Design review of a minibinder against RuvA

The target was Holliday junction branch migration complex subunit RuvA from Acidobacteriota, possibly a single domain of it: MIGRLEGQLQQLDPGTVLIDAGGVGYLVSTTLRSWESFGADDHASLWIHTSVRDDAIVLFGFPDRSELGAFERLIGISGVGPRIALAVLSGMSPGQLAEAVETGDFPRIQRTPGVGRKTAERIVLELKGRLDHVGTVGESDPALDAVSALVNLGYSEREASRAVNAARILPEADGLGGLIRQALQILTS

The starting design was a minibinder of 65 residues: SLRKRYFRALRRKYGDDDDALFAYGEDEDEDDDEFEAKLARARKKNPEGYAMLDRYFDRWAARLQ

A model of the two together, with the target as the first chain:
């Protein structure tokens, strides 16, 4: 069972990479979204799902445990195999999938090319209530995420909230990472 | 064509039989006109999904040049 691979990554056909780990080249299937994010001579670390068949060992690679978890839940659904799961996650993040499942929005899942209506409906039915920890449902406000990150670093909720609110108006606070950096500068100045 | 090669690679990796383009995995003799006609039909059926794939193709093609 291979759980993680780290090494030099080479893109092959779309959706396939080779990871050279300690002189061994592993062929790894990824989502198209992940595949598109890699450079030609990139160093990468991927969480691995190992699938053992009669005639092969097949590796599926994901950039984080949230996406690996979503993949493993998807392939547990009858009629949903690795091809369909990779297609879904190529069109949706784990958080977007969780949102669509919770709101019953199977047409959103169906918009992913390669995912039919019956499959999208089954995904919603089977995963409802089971993706609570995969992503933030219906939320795009990074301030709440930034406050939570700072609390996890040991700041009080009051301190974190004040720093995040002060940082939100800064032009350097672009995205979640930028917001956290600016809030930390406020907290440590 | 470059687009046909890209979408054939996607077809081998993703999807199920309900999508006409992804269900087309066994016709190795398809010419470029047949391929483009199938792609045009798939785009009409799912414009948002194929807009996403077209953006991915454009990025991929740009890196080859």
């Amino acid at each position: 069972m291979i759980g993680r691979l780290e090494g030099q990554l080479q893109q092959l056909d779309p959706g396939t990479v080779l990871i050279d780990a300690g002189g061994v080249g592993y062929l790894v299937s990824t989502t198209l979204r992940s595949w598109e994010s890699f450079g030609a001579d990139d160093h990468a670390s991927l969480w691995i799902h190992t699938s053992v068949r009669d005639d092969a060992i097949v590796l599926f690679g994901f950039p984080d445990r949230s996406e690996l978890g979503a993949f493993e839940r998807l392939i547990g659904i009858s009629g949903v195999g690795p091809r369909i799961a990779l297609a879904v996650l190529s069109g949706m993040s784990p958080g977007q999938l969780a949102e669509a499942v919770e709101t019953g929005d199977f047409p959103r899942i169906q918009r992913t090319p390669g995912v039919g209506r019956k499959t999208a409906e089954r995904i919603v039915l089977e995963l409802k209530g089971r993706l609570d920890h995969v992503g933030t449902v219906g939320e795009s406000d990074p301030a709440l995420d930034a406050v939570s990150a700072l609390v996890n670093l040991g700041y009080s909720e009051r301190e974190a909230s004040r720093a995040v609110n002060a940082a939100r108006i800064l032009p350097e606070a672009d995205g979640l990472g930028g917001l956290i950096r600016q809030a930390l500068q406020i907290l440590t100045s | 064509s470059l687009r046909k090669r890209y979408f054939r690679a996607l077809r081998r990796k993703y999807g199920d039989d309900d999508d006409a383009l992804f269900a087309y995995g066994e016709d190795e003799d398809e010419d470029d006109d047949e391929f483009e006609a199938k792609l045009a039909r798939a785009r009409k059926k799912n414009p948002e999904g194929y807009a996403m794939l077209d953006r991915y193709f454009d990025r991929w093609a740009a890196r080859l040049q």

The site combined the target's nonpolar P14, L32, W35, L86, A87 and P113 with its charged E36, R83 and R111. The binder met it with helix 1, helix 3 and loop residues. All structures and effects on binding described here came from structure prediction, not from laboratory measurement. Each candidate was compared with the parent sequence, meaning the best design up to that point. Residues belong to the binder unless assigned to the target.

1. Carrying K to W at position 13, in helix 1, the complex was predicted to be more stable than with the parent sequence, and the edit was kept. K13 had hydrogen-bonded to target T16 and S29. W13 instead lay against target G15, T31, L32 and L86, hydrogen-bonded to the backbone of target P14, and bonded through its own backbone to target R83. A large ring probably suited this mostly nonpolar patch. The binder shifted, giving up contacts from Y6, A9 and L10 while R5, D18 and L21 gained new ones.

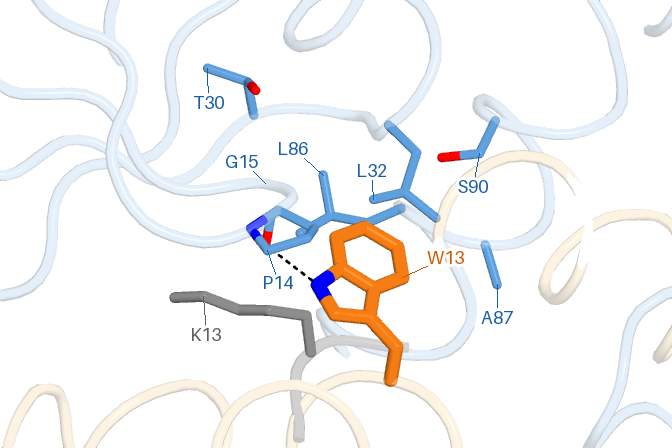
K to W at position 13, with the old side chain in gray, the new one in orange, and target residues including P14, L32 and L86 in blue. In every panel, a dashed line is a polar contact in that particular model; the text goes by what most predictions agree on, which may be fewer bonds.

2. The variant with D to E at loop position 18 was a weaker predicted binder than the parent sequence and was dropped. D18 had hydrogen-bonded to the backbone of target R83, whereas E18 found no lasting partner. The binder moved, breaking the salt bridge from R5 to target D13. With the charge unchanged, side-chain length seemed to matter.

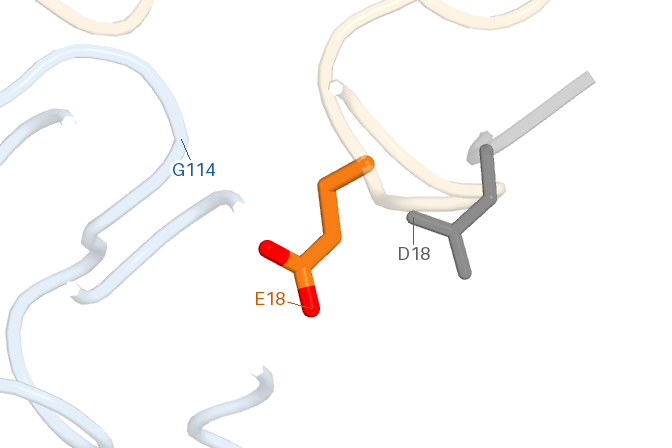
D to E at position 18 near target G114, with the old binder laid onto the new pose.

3. As a result of A to R at position 42, in helix 2, predicted affinity was gained, and the edit was carried forward. Neither residue made steady contact with the target, so the contacts did not explain the gain.

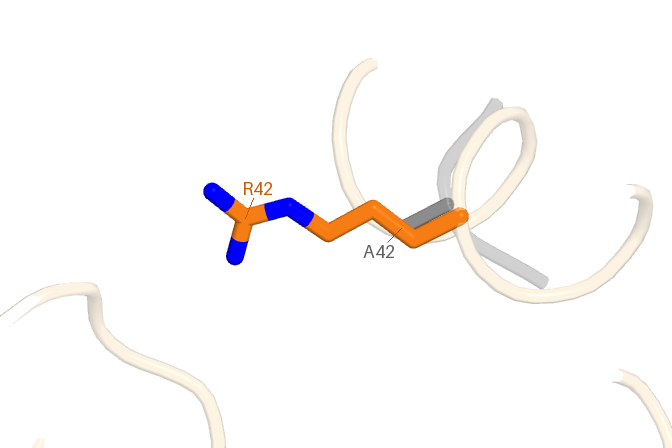
A to R at position 42, with no target residue close enough to draw.

4. With A to Q at position 9, in helix 1, the modelled interaction suffered badly, and A9 stayed. Alanine had rested against target D13, but the glutamine variant could not be placed reliably on the target. The longer side chain may have lacked room.

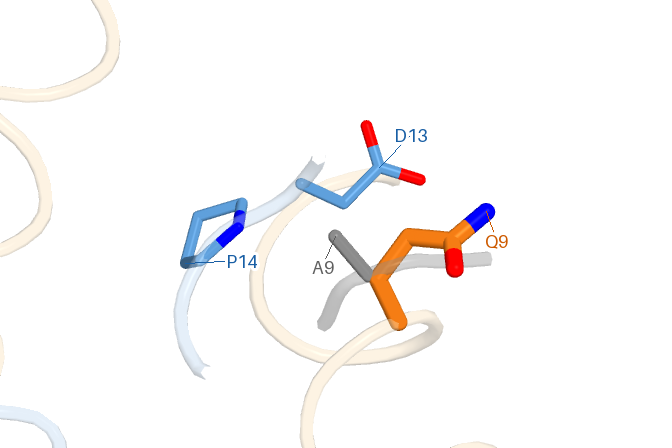
A to Q at position 9, beside target D13 and P14.

5. Carrying R to K at position 12, in helix 1, the modelled complex appeared less stable, and the edit was discarded. In the parent sequence, R12 hydrogen-bonded to target T16 and S29, while K12 only grazed target R83. Positive charge alone was apparently no substitute for arginine's reach and multiple hydrogen-bond donors.

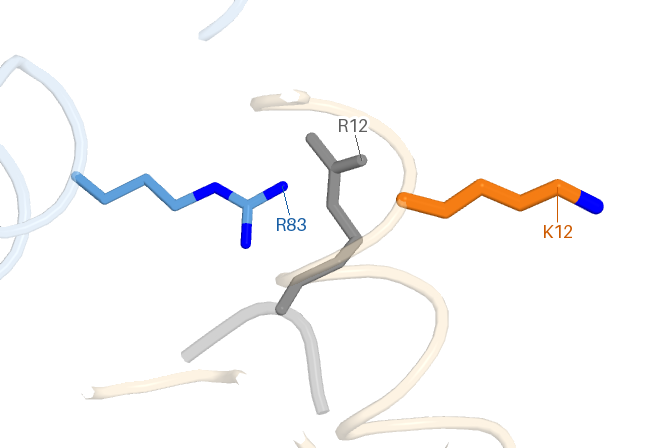
R to K at position 12 near target R83, with the old binder laid onto the new pose.

6. The variant with G to Y at loop position 15 was computed to bind more weakly and was set aside. Both residues hydrogen-bonded to target R83 through their backbone, leaving the decline unexplained by contacts. A bulky ring may have been awkward for this loop.

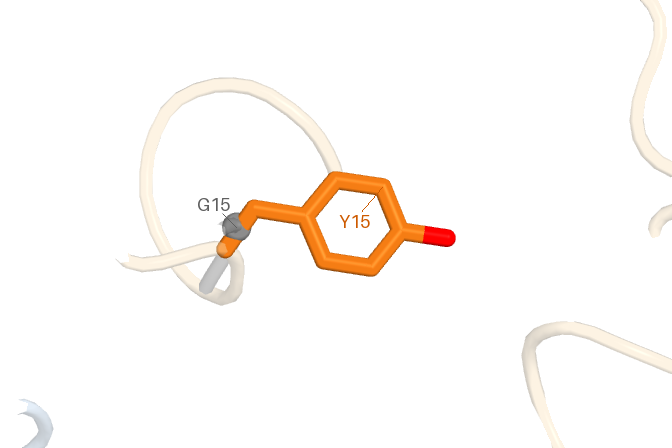
G to Y at position 15, with no target residue close enough to draw.

7. As a result of F to N at loop position 22, much predicted affinity was lost, and F22 was retained. Its ring had leaned on target R53 and V58, whereas asparagine held no steady contact. The binder shifted, and R12 and W13 each lost a hydrogen bond. The ring probably helped anchor the loop to the target's strands.

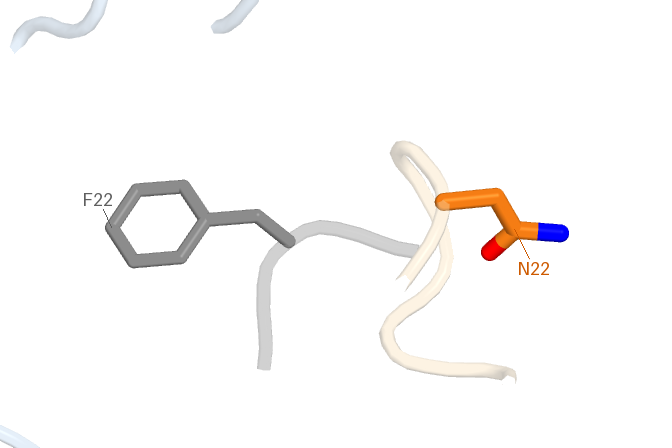
F to N at position 22, with the old binder laid onto the new pose and no target residue within drawing range.

8. With Y to Q at position 50, in helix 3, the predicted interaction suffered greatly, and the edit was rejected. Y50 had covered target P113, and without it no dependable binding arrangement emerged. Aromatic rings stack well on proline, a fit that glutamine probably could not reproduce.

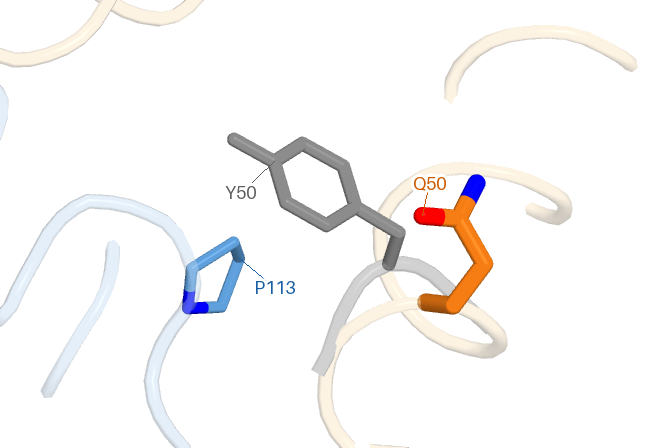
Y to Q at position 50, beside target P113.

9. Carrying W to F at position 13, the modelled complex appeared far less stable, so the parent sequence stood. F13 still touched target L32 and L86, but lost tryptophan's contacts with target G15 and T31 and the hydrogen bonds to target P14 and R83. The binder also shifted, separating R5 from target D13 and D18 from target R83. That wider rearrangement may have accounted for much of the loss.

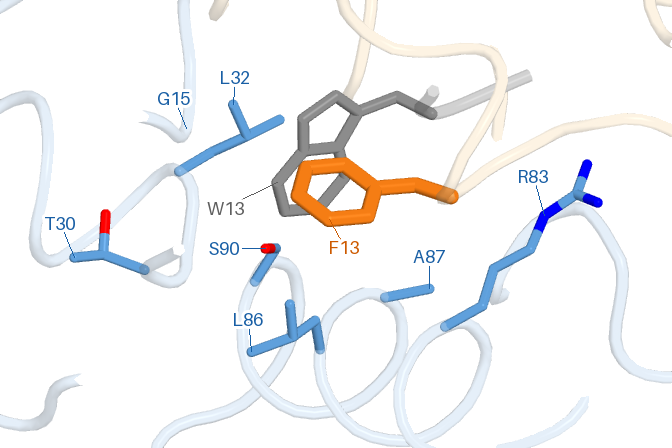
W to F at position 13, among target residues including L32, R83 and L86.

10. The variant with A to R at position 9 was a far weaker predicted binder and was dropped. Although A9 lay against the acidic target D13, a plausible partner for arginine, the variant had no trustworthy placement. As with glutamine, crowding was a possible cause.

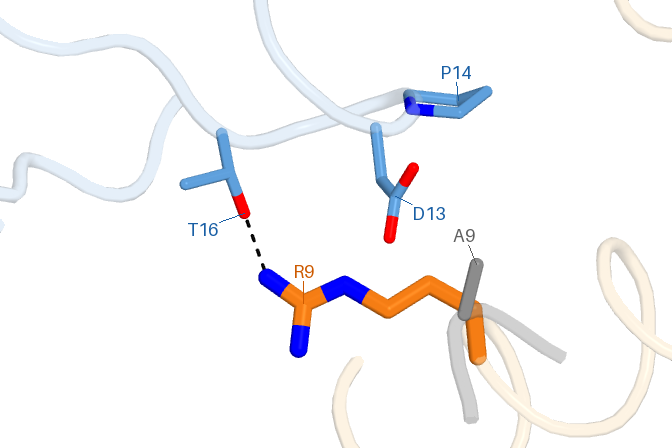
A to R at position 9, beside target D13, P14 and T16.

11. As a result of two loop edits, D to S at position 17 and Y to Q at position 24, predicted affinity rose, and both were kept. D17 had only brushed target R83, while S17 hydrogen-bonded to it through the binder's backbone. Position 24 had no steady contact before or after. Y14 gained contact with target P113 and L53 with target L32, while M52 traded target S90 for target R111. Neither edit could be credited alone.

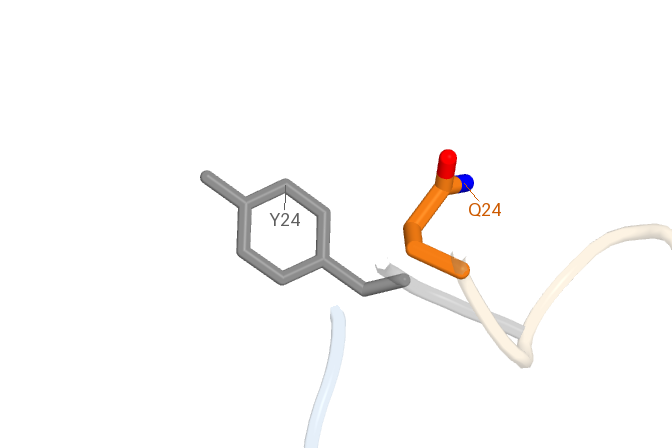
Y to Q at position 24, with no target residue close enough to draw.

12. With W to F at position 13, now made on the updated parent sequence, the modelled interaction benefited, and the edit was adopted. F13 gave up the hydrogen bond to target P14 and the contact with target T31, but held on to target G15, L32, L86 and R83. D18, L21 and L53 added contacts with target P82, L86 and A87, respectively. Only positions 17 and 24 differed from candidate 9, suggesting that the altered loop let the smaller ring settle without displacing the binder.

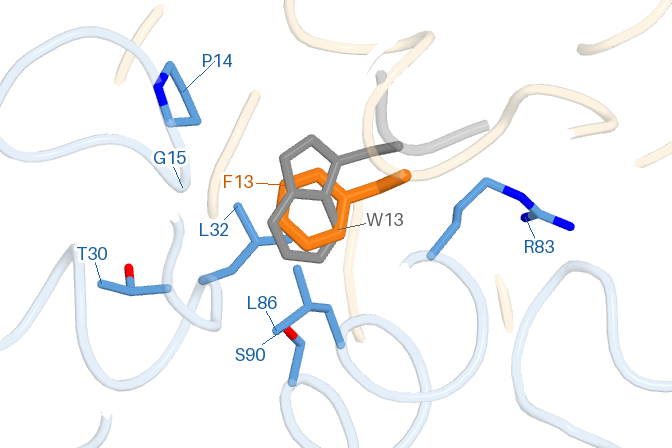
W to F at position 13, among target residues including G15, L32 and L86.

13. Carrying G to S at position 15, the modelled complex appeared about as stable as before, and G15 stayed. The backbone hydrogen bond to target R83 persisted. The loop seemed to tolerate a small side chain here better than tyrosine's bulk.

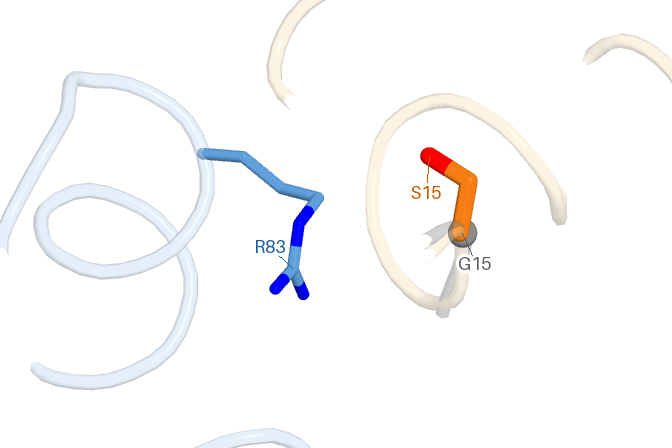
G to S at position 15, beside target R83.

14. The variant with Q to R at position 24 was predicted to be a roughly equivalent binder and was not taken up. Q24 had by then come to rest against target D55. Arginine made no lasting contact despite its complementary charge, so the contact it gave up probably contributed little.

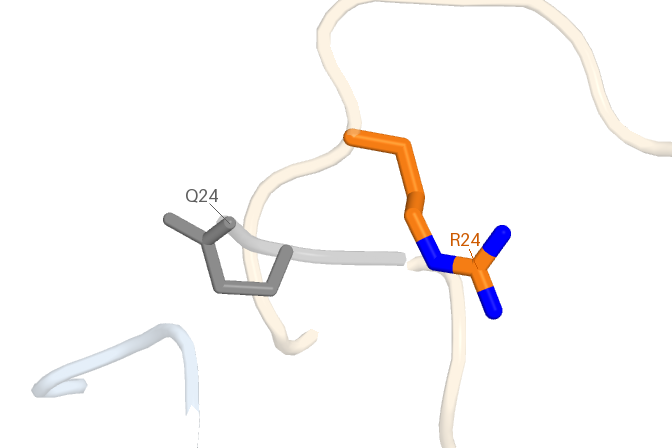
Q to R at position 24, with the old binder laid onto the new pose and no target residue within drawing range.

15. As a result of R to T at position 12 and Y to L at position 56, in helix 3, predicted affinity fell sharply, and neither edit was kept. T12 lacked arginine's hydrogen bonds to target T16 and S29 and scarcely reached target R83. L56 preserved tyrosine's contacts with target L32 and E36 but exchanged target R33 for target W35. This candidate alone could not apportion the loss.

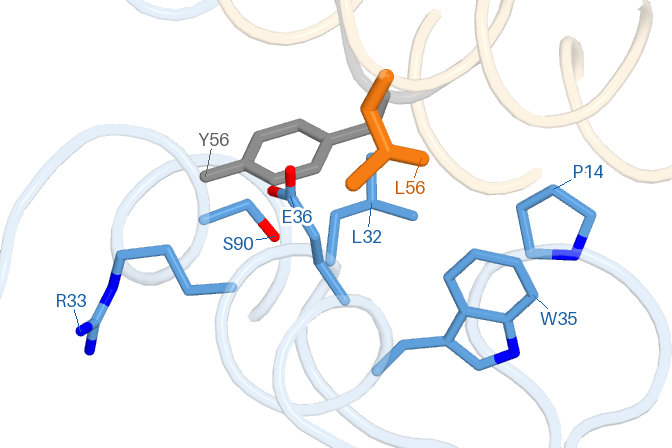
Y to L at position 56, among target residues including L32, R33, W35 and E36.

16. With only Y to L at position 56, the predicted interaction suffered severely, and Y56 remained. Leucine again touched target W35 in place of target R33, and the unedited R12 lost its hydrogen bonds to target T16 and S29. This edit was therefore sufficient for a large loss. Tyrosine's broad ring may have helped seat helix 1 as well as helix 3.

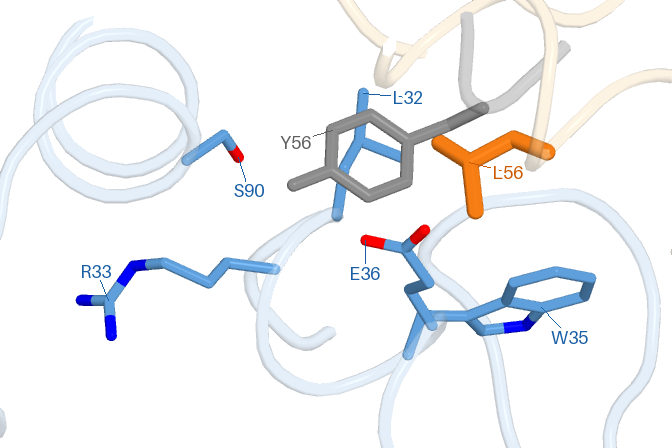
Y to L at position 56, beside target L32, R33, W35, E36 and S90.

17. Carrying A to L at position 9, the computed complex appeared less stable, and the edit was discarded. Leucine pressed against target P14, which alanine had only skimmed, and D19 gained a salt bridge to target R53. However, R12 lost its bond to target S29 and W60 left target D13. The added bulk seemed to disturb neighbouring contacts, consistent with the other replacements of A9.

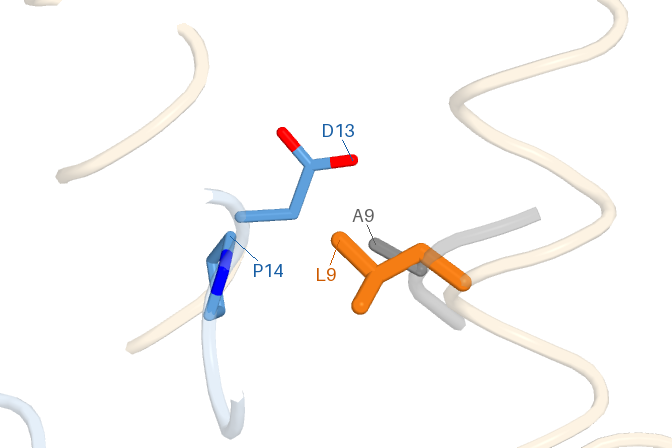
A to L at position 9, beside target D13 and P14.

18. The variant with F to Y at position 22 was predicted to bind about as well as the parent sequence, which was left unchanged. Both rings lay against target S51, R53 and V58. Tyrosine added a hydrogen bond to target S51 and touched target A56 instead of target P82. The shared ring appeared to matter more than the hydroxyl.

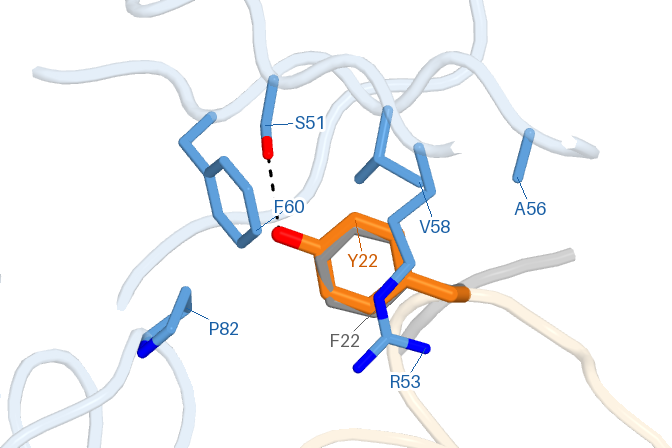
F to Y at position 22, among target residues including S51, R53 and V58.

The best design was candidate 12, predicted to bind far better than the start and with a confidently modelled interface. It carried K to F at position 13, D to S at position 17, Y to Q at position 24 and A to R at position 42: SLRKRYFRALRRFYGDSDDALFAQGEDEDEDDDEFEAKLARRRKKNPEGYAMLDRYFDRWAARLQ

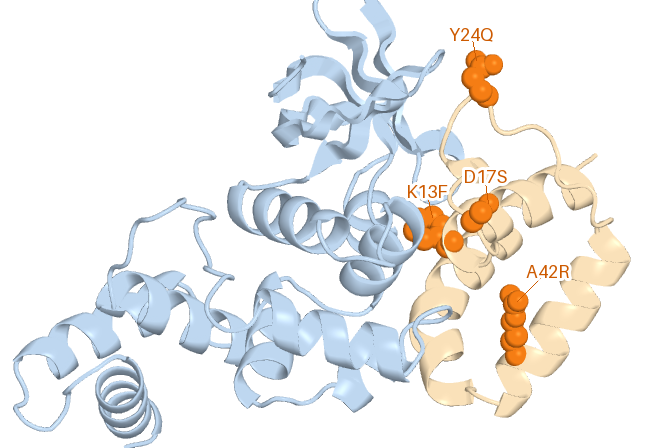
The whole final complex, with the target in pale blue, the binder in pale orange, and side chains that differ from the start as orange spheres.

The predictions favored aromatic side chains at four binder positions: 13 against target L32 and L86, 22 against target R53 and V58, 50 against target P113, and 56 against target L32, R33 and E36. Either F or Y served at position 22, while F surpassed W at position 13 only once S17 and Q24 were present. Among the polar contacts, they favored arginine at position 12 for target T16 and S29, and aspartate at position 18 for the backbone of target R83. They disfavored enlarging A9, placing a bulky ring at position 15, replacing the aromatic anchors with the nonaromatic residues tried, and even the charge-preserving swaps at positions 12 and 18.